# A minibinder at the edge of a radical SAM protein's β-sheet

A tyrosine flanked by glycines marks this site, in the loop just beyond a β-strand of a TatD family nuclease-associated radical SAM protein from Eubacteriales. The binder is a 66-residue miniprotein. All structures and binding outcomes here are computer predictions, and none is a measurement.

Target sequence (possibly a single domain): MEHEPSVDEVKEAFNKYNLDDYDEIVFCGYGEPLMRINELIDVAKFIKEKSSIKIRINTNGLSDLIHNKKTAILLKDVIDAVSISLNAPNKEAYNRVTQPKFGEKSFDYMLDFAKDCKKYIKEVAFSVVDEISPEEIEESKQLAKKLDIPLRVRHKN

Starting binder: MRVLSENAAFIFLYNREDGEILAIPFMSRPVTREEIERLAEELAEEYGTKPRVRIADLLPLSPEDR

Folding the sequences together gives this model.
Amino acid sequence: MEHEPSVDEVKEAFNKYNLDDYDEIVFCGYGEPLMRINELIDVAKFIKEKSSIKIRINTNGLSDLIHNKKTAILLKDVIDAVSISLNAPNKEAYNRVTQPKFGEKSFDYMLDFAKDCKKYIKEVAFSVVDEISPEEIEESKQLAKKLDIPLRVRHKN
Amino acid sequence: MRVLSENAAFIFLYNREDGEILAIPFMSRPVTREEIERLAEELAEEYGTKPRVRIADLLPLSPEDR
């Protein structure tokens, strides 16, 4: 039977490998890593004790809704980069495409999280997949530019 | 594979030179090797490499050896 790994199990896995063999560490998945924000911070601090390796989080940006508080400040000095899934250029498209479980407020909370991350984290970027229309890609670029957050357009294939 | 696990997350350790990605499970399952490899391919595309995926073995920490 499967179980969620404990922080100690994760740390023991790190002890088996030489971090100097790697260039970057990324928390990511189809699940949201910031669901486990406290465990993530604990593991990241453990990594930082052993190495200067860059640590990034790929996230849907809904951590403040998940935890019902401002969370970006908790990542300060622990996380080097955050990539936030923008996925759509506006609230209406975002709600249609992602059908967020937190409802219509999700897009604005995601944008606010991104702005907060800029206060505390060295690198903050948005990403979208190149399956949205060219007009939506351009609109996404304009939103990212307005917020002064770089946008990465990920190509399928 | 067709259905993605909405609860699965990983810590990927990435080597730019040979494209190795070591995957350490971080959030619970179910997840398949194909899902892990697809996530790794998305990450590796960012770096312009073809990924070579390894999955870390987790040690049991329970006194009941589970």

The binder's first strand pairs with the target backbone from D23 to G31. Its second strand lies against target residues including F14, Y17, F27 and L40, while its helix runs past target Y30, V26 and R56. Each variant is compared with the parent, the best design up to that point.

## 1. L13R

Predicted affinity decreases with L13R. In the binder's first strand, leucine nestles among target F14, Y22 and I25. Arginine keeps Y22 and I25 but loses F14, and a charge is probably unwelcome among these largely nonpolar neighbours. The starting design remains the parent.

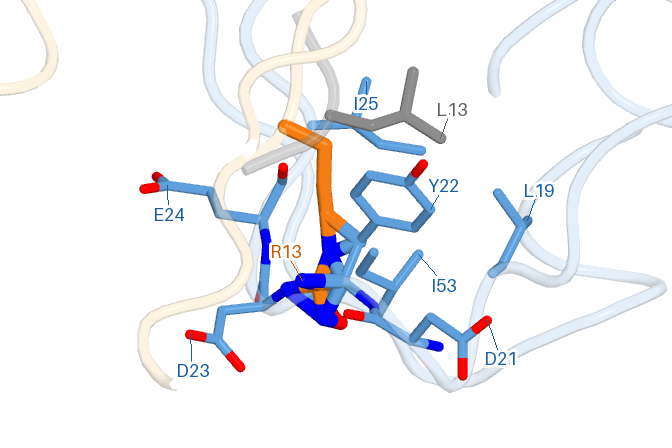
L13R near target L19, Y22 and I25, with the old side chain gray, the new one orange and target residues blue. Dashes in these pictures mark polar contacts in a single prediction; a bond that most other predictions lack is treated as absent in the text.

## 2. L4P + A9V + Y14V

L4P + A9V + Y14V gives a predicted gain and becomes the parent. The clearest change is in the binder's first strand, where A9 only grazes the target but valine fits against target C28, G31 and P33. Binder P4 meets target Y30 as leucine did, and binder V14 preserves the backbone pairing with target D23 and E24. Better filling at position 9 is a plausible cause, though the substitutions cannot be separated.

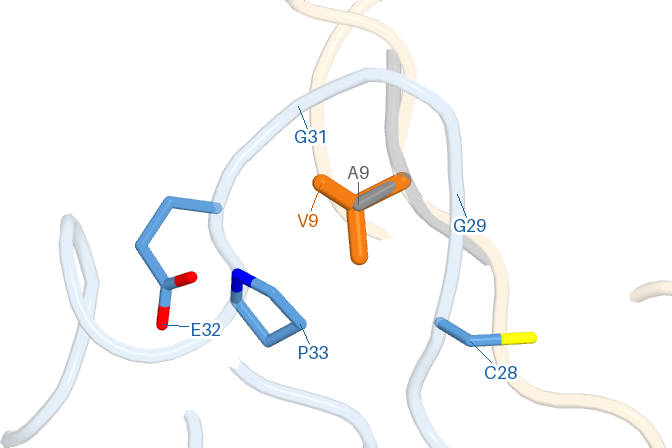
A9V beside target C28, G31 and P33.

## 3. L43K + E45D

Computed binding goes down with L43K + E45D, and neither is kept. Helix residue L43 covers target V26 and C28. Lysine gives up C28 and brings a positive charge close to target R56, whose salt bridge with binder E46 disappears. Repulsion is the likelier culprit, since binder position 45 only skims target H155 with either acid.

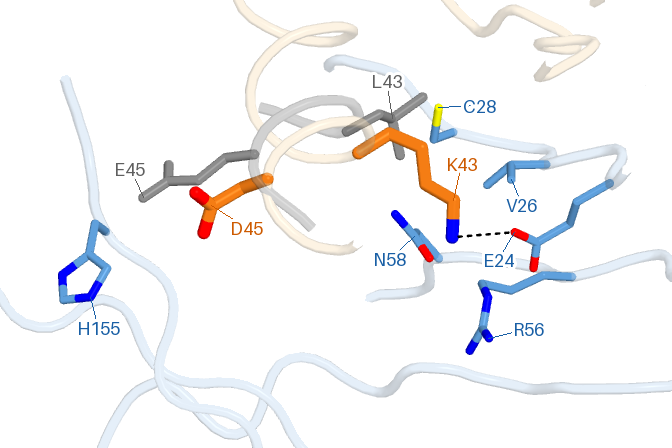
L43K + E45D with target V26, C28, R56 and H155.

## 4. L39N

L39N leaves predicted affinity essentially unchanged. Leucine in the binder's helix rests against target G29 and Y30. Asparagine loses G29, stays against Y30 and hydrogen-bonds to its backbone, while binder E35 loses its own bond to that residue. The exchanges seem to balance, and the parent keeps leucine.

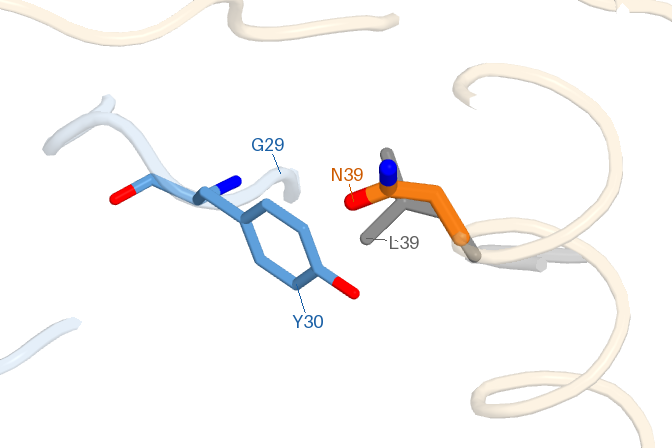
L39N beside target G29 and Y30.

## 5. P25I

Computed binding holds steady with P25I. Proline in the binder's second strand only brushes target P5 and V10, whereas isoleucine makes firmer contact with P5. Binder V9 meanwhile slips off target C28, perhaps offsetting that addition. The substitution is not retained.

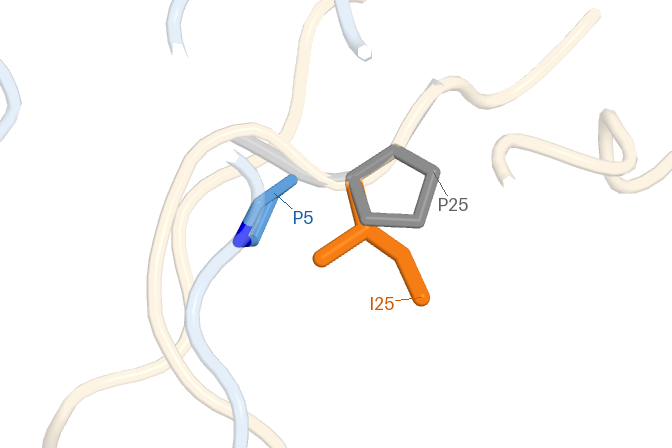
P25I next to target P5.

## 6. S5T + V9D + E20A

By the model, S5T + V9D + E20A is less likely to bind, so the parent stands. Binder D9 hydrogen-bonds to the backbone of target G31 but loses valine's contact with C28, and a carboxylate may be costly to tuck in here. Binder A20 gives up glutamate's hydrogen bond and packing with target Y22. Binder position 5 has little contact either way, leaving the other substitutions as the main suspects.

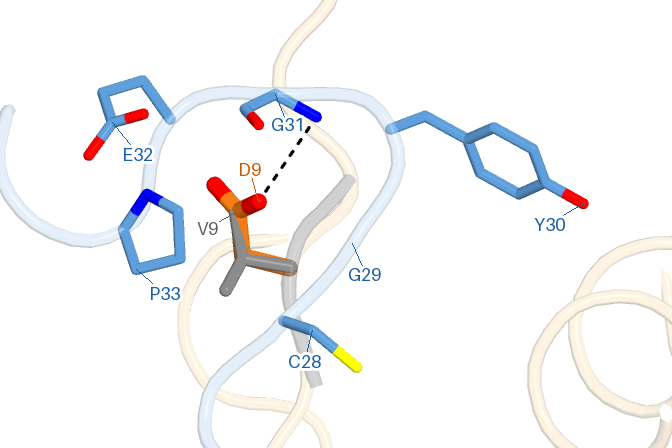
V9D beside target C28, G29, G31 and P33.

## 7. E41H

E41H makes no appreciable difference to computed binding. This binder helix position lies at the fringe: glutamate just reaches target N157, and histidine finds no lasting partner. With little to lose or gain there, the parent stays as it is.

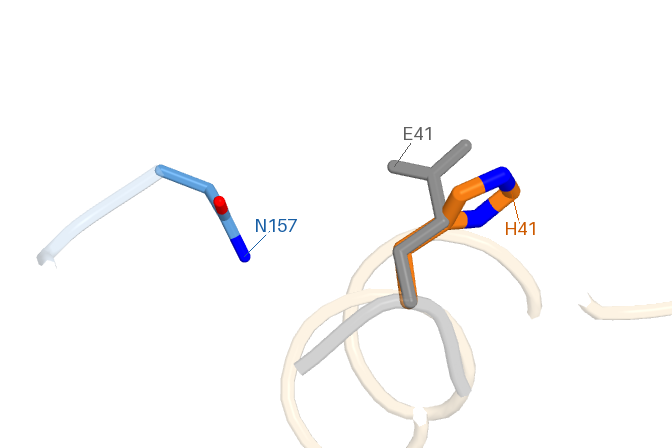
E41H near target N157.

## 8. A8L + V9A + L58F

A8L + V9A + L58F produces a predicted loss and is dropped. Binder L8 adds packing against target Y30, and binder F58 extends a loop contact with target P5 and A13 to include M1 and E9. Returning binder position 9 to alanine, however, loosens its fit against target C28, G31 and P33. This agrees with a preference for valine, although either larger side chain could carry a cost of its own.

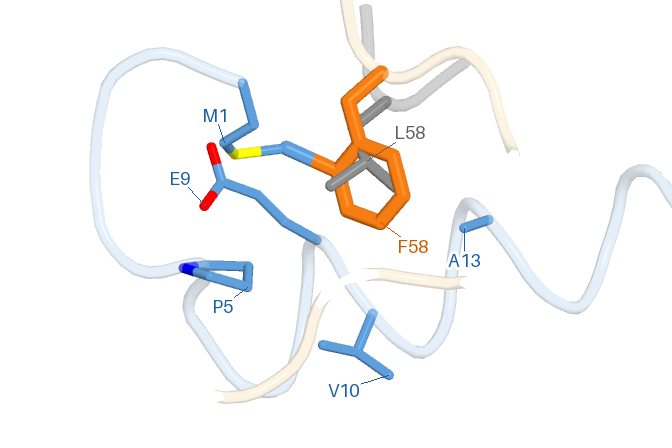
L58F among target M1, P5, E9 and A13.

## 9. R16T + S62R

Predicted affinity increases with R16T + S62R, and both are carried forward. In the loop after the binder's first strand, T16 keeps arginine's backbone hydrogen bond to target D23 and adds one from its side chain. A short hydroxyl-bearing residue seems well suited to this nearby carboxylate. Binder R62 makes only glancing contact with target E2, where serine had no steady partner, so threonine offers the clearer explanation, though it is not tested alone.

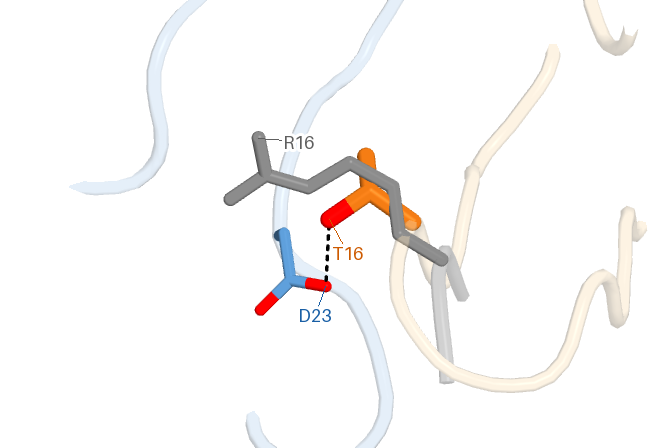
R16T beside target D23.

## 10. E20R + P25F

Computed binding falls sharply with E20R + P25F. The binder shifts on the target: its R20 leaves target Y22 for a salt bridge with D23 and backbone pairing with D23 and E24, while its F25 moves from target P5 to C28 and G29. The second strand thus takes over partners of the first, and binder A8 loses its backbone bond to target Y30. The new arrangement appears to be a poorer fit, and neither substitution is kept.

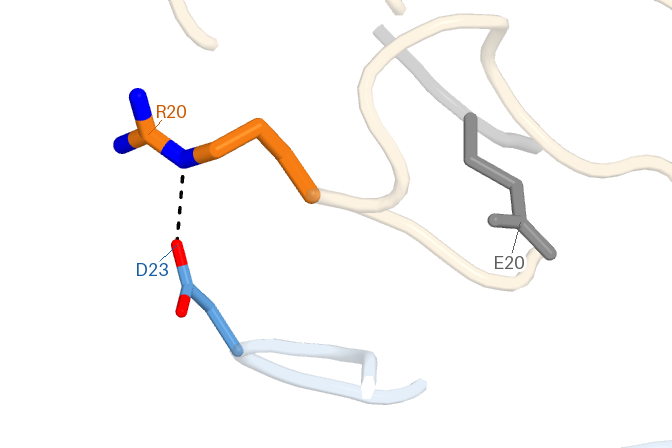
E20R near target D23, with the old binder laid onto the new pose.

## 11. L22D + R38H + E42H

L22D + R38H + E42H brings a large predicted loss, leaving the parent in place. Leucine 22, in the binder's second strand, sits against target Y17 and Y22. Aspartate still touches both and even hydrogen-bonds to Y22, but probably makes a poor replacement for nonpolar surface against aromatic rings. Binder helix positions 38 and 42 contact the target only lightly before and after.

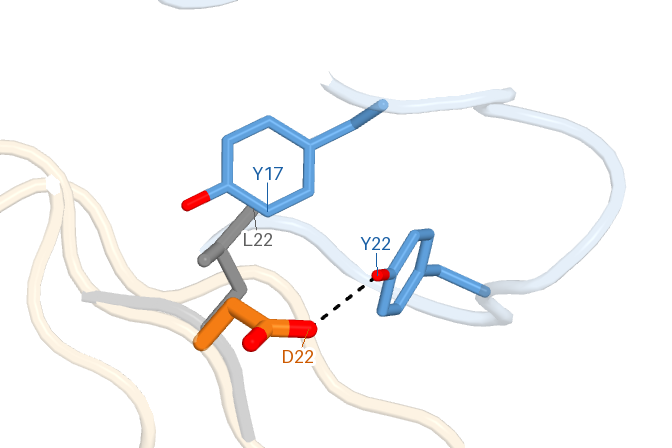
L22D with target Y17 and Y22.

## 12. L22S + E46I

With L22S + E46I, the design is much less likely to bind, by the model, and is set aside. Binder S22, like aspartate, touches both target tyrosines and hydrogen-bonds to Y22. In the binder's helix, I46 stays against target R152 but cannot form glutamate's salt bridge with R56. Both variants with a polar residue at 22 fare badly, which suggests that leucine matters, although each includes other substitutions.

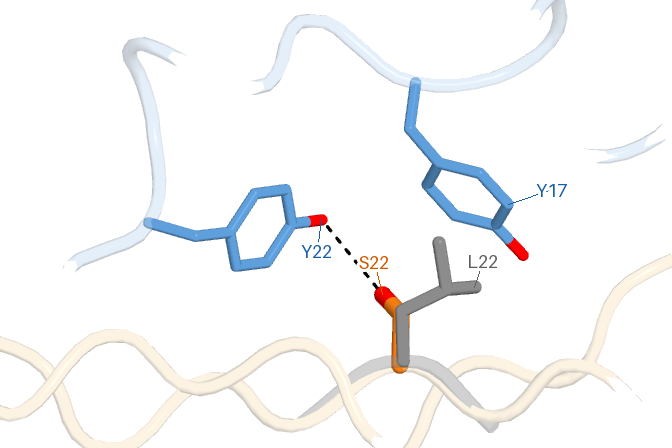
L22S with target Y17 and Y22.

## 13. S28G

S28G raises predicted affinity and becomes the parent. Serine in this binder loop only skirts target H3, E4 and P5, and glycine just grazes E4. The new contacts appear elsewhere: binder M1 settles against target M35 and I66, and binder N7 hydrogen-bonds to the backbone of target E32, while binder E20 leaves target Y22. Glycine may let the loop relax, but the local contacts do not explain the gain.

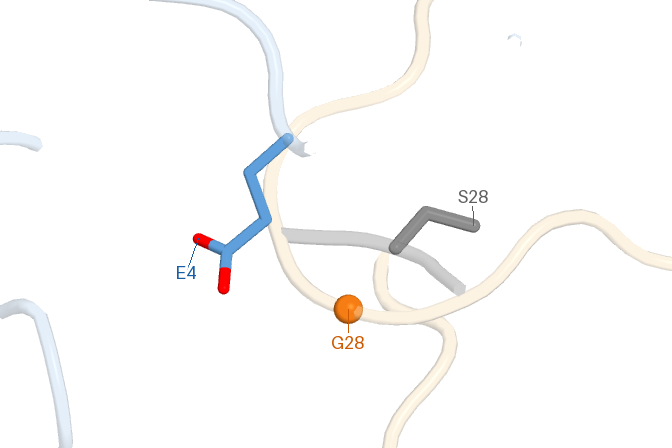
S28G near target E4.

## 14. Y47F

Y47F lowers predicted affinity, so tyrosine stays. In the binder's helix, Y47 lies against target E24 and hydrogen-bonds to both E24 and R56. Phenylalanine preserves the packing but loses those bonds. Since only the hydroxyl is removed, its link to these charged residues is the likely source of the difference.

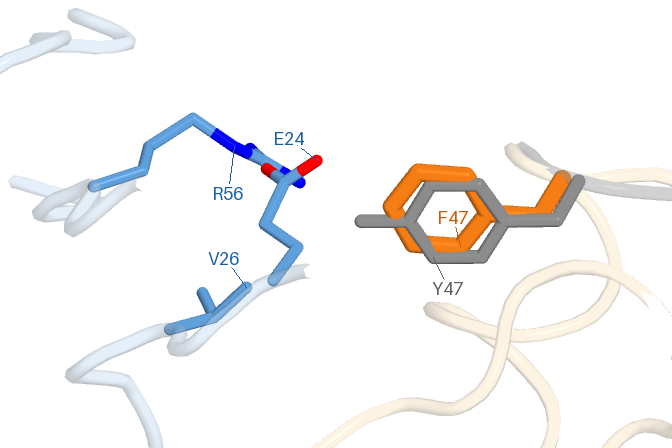
Y47F with target E24, V26 and R56.

## 15. P4Y + A8V

P4Y + A8V results in a predicted loss and is not kept. Binder P4 now rests against target M35, and tyrosine finds no stable contact in its place. Binder V8 pairs with the backbone of target Y30 and G31 but lacks alanine's packing against Y30. Binder M1 also leaves target M35 and I66, so the larger residues may unsettle the N-terminal segment.

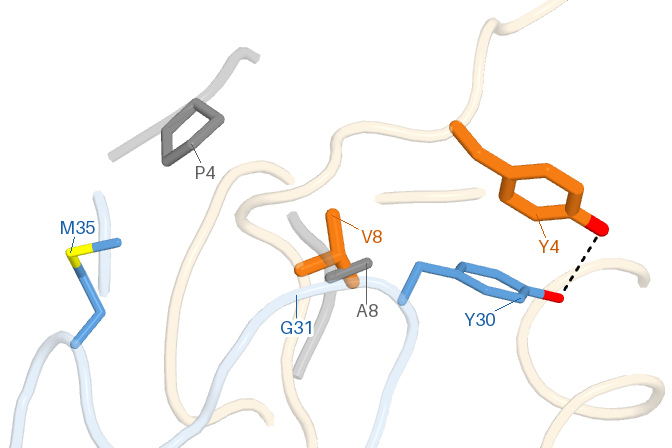
P4Y + A8V near target Y30, G31 and M35.

## 16. F26H

The model makes F26H less likely to bind, and the parent is unchanged. From the binder's second strand, F26 reaches target F27, R36, E39 and L40. Histidine retains only F27. Its smaller, more polar ring apparently cannot fill this pocket as well.

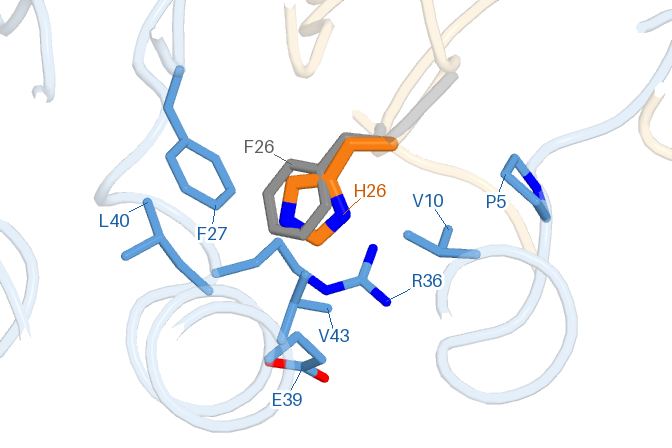
F26H among target F27, R36, E39 and L40.

## 17. E35D

E35D is neutral for predicted affinity and is not adopted. Either acid at this binder helix position leans against target Y30, and aspartate adds a hydrogen bond through its backbone. Binder M1 loses target M35 and I66 here without a net penalty, a caution against reading much into those terminal contacts.

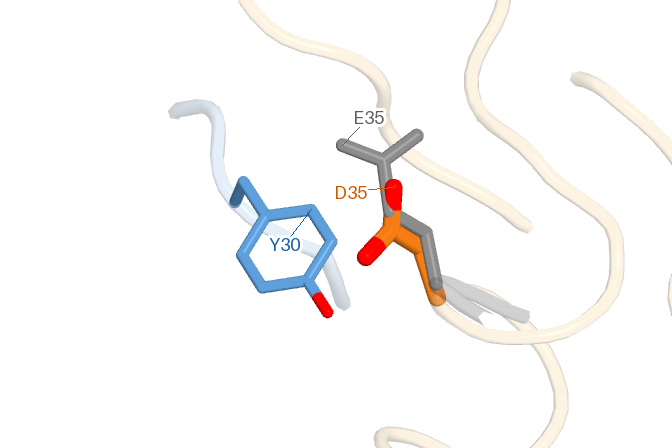
E35D beside target Y30.

## 18. E6R + A56P

Computed binding goes down with E6R + A56P, and both are discarded. Binder position 6 hardly engages target Y30 with either side chain. Binder P56 touches target Y17 as alanine does, but neighbouring binder D57 loses its backbone hydrogen bonds to target K16 and Y17. Proline may constrain this loop unfavourably, though the charge reversal could also contribute.

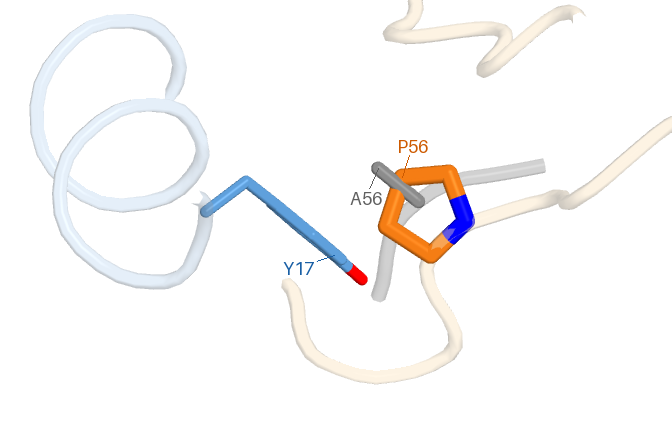
A56P beside target Y17.

## The resulting design

The best design is variant 13, carrying L4P + A9V + Y14V + R16T + S28G + S62R. Its predicted binding is far better than that of the starting design, and its interface is modelled with confidence.

Final binder: MRVPSENAVFIFLVNTEDGEILAIPFMGRPVTREEIERLAEELAEEYGTKPRVRIADLLPLRPEDR

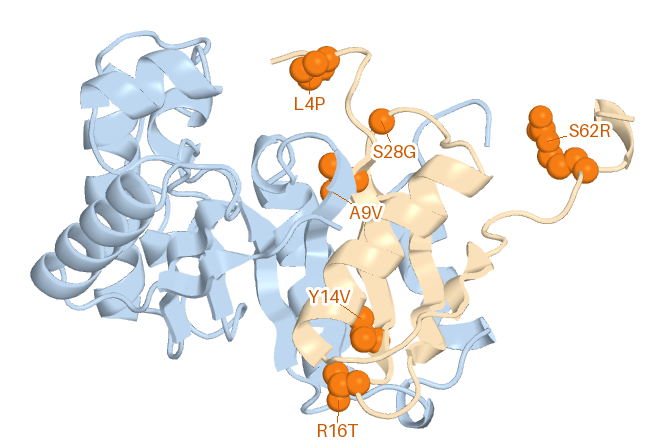
The final complex, with the target pale blue, the binder pale orange and side chains that differ from the start shown as orange spheres.

## What this target wants

The predictions favor a binder strand, residues 8 to 14, paired with the target backbone from D23 to Y30 and supported by nonpolar side chains. Single substitutions support binder L13 against target F14, Y22 and I25, and binder F26 in the pocket by target F27 and L40. Combined substitutions point to binder V9 against target C28 and P33, L22 against target Y17 and Y22, and L43 over target V26.

The favored polar contacts are specific. Binder Y47 needs its hydroxyl for target E24 and R56, while binder E46 appears to suit target R56 and R152, and binder T16 suits target D23. Glycine is preferred at binder position 28, and positions 35, 39 and 41 tolerate the alternatives tried.

The predictions argue against charged or polar replacements at binder positions 9, 13, 22 and 26, even where they add a hydrogen bond, and against a positive charge beside target R56. More tentatively, they disfavor enlarging binder position 8, placing proline at 56, and changes that pull the first strand from its pairing.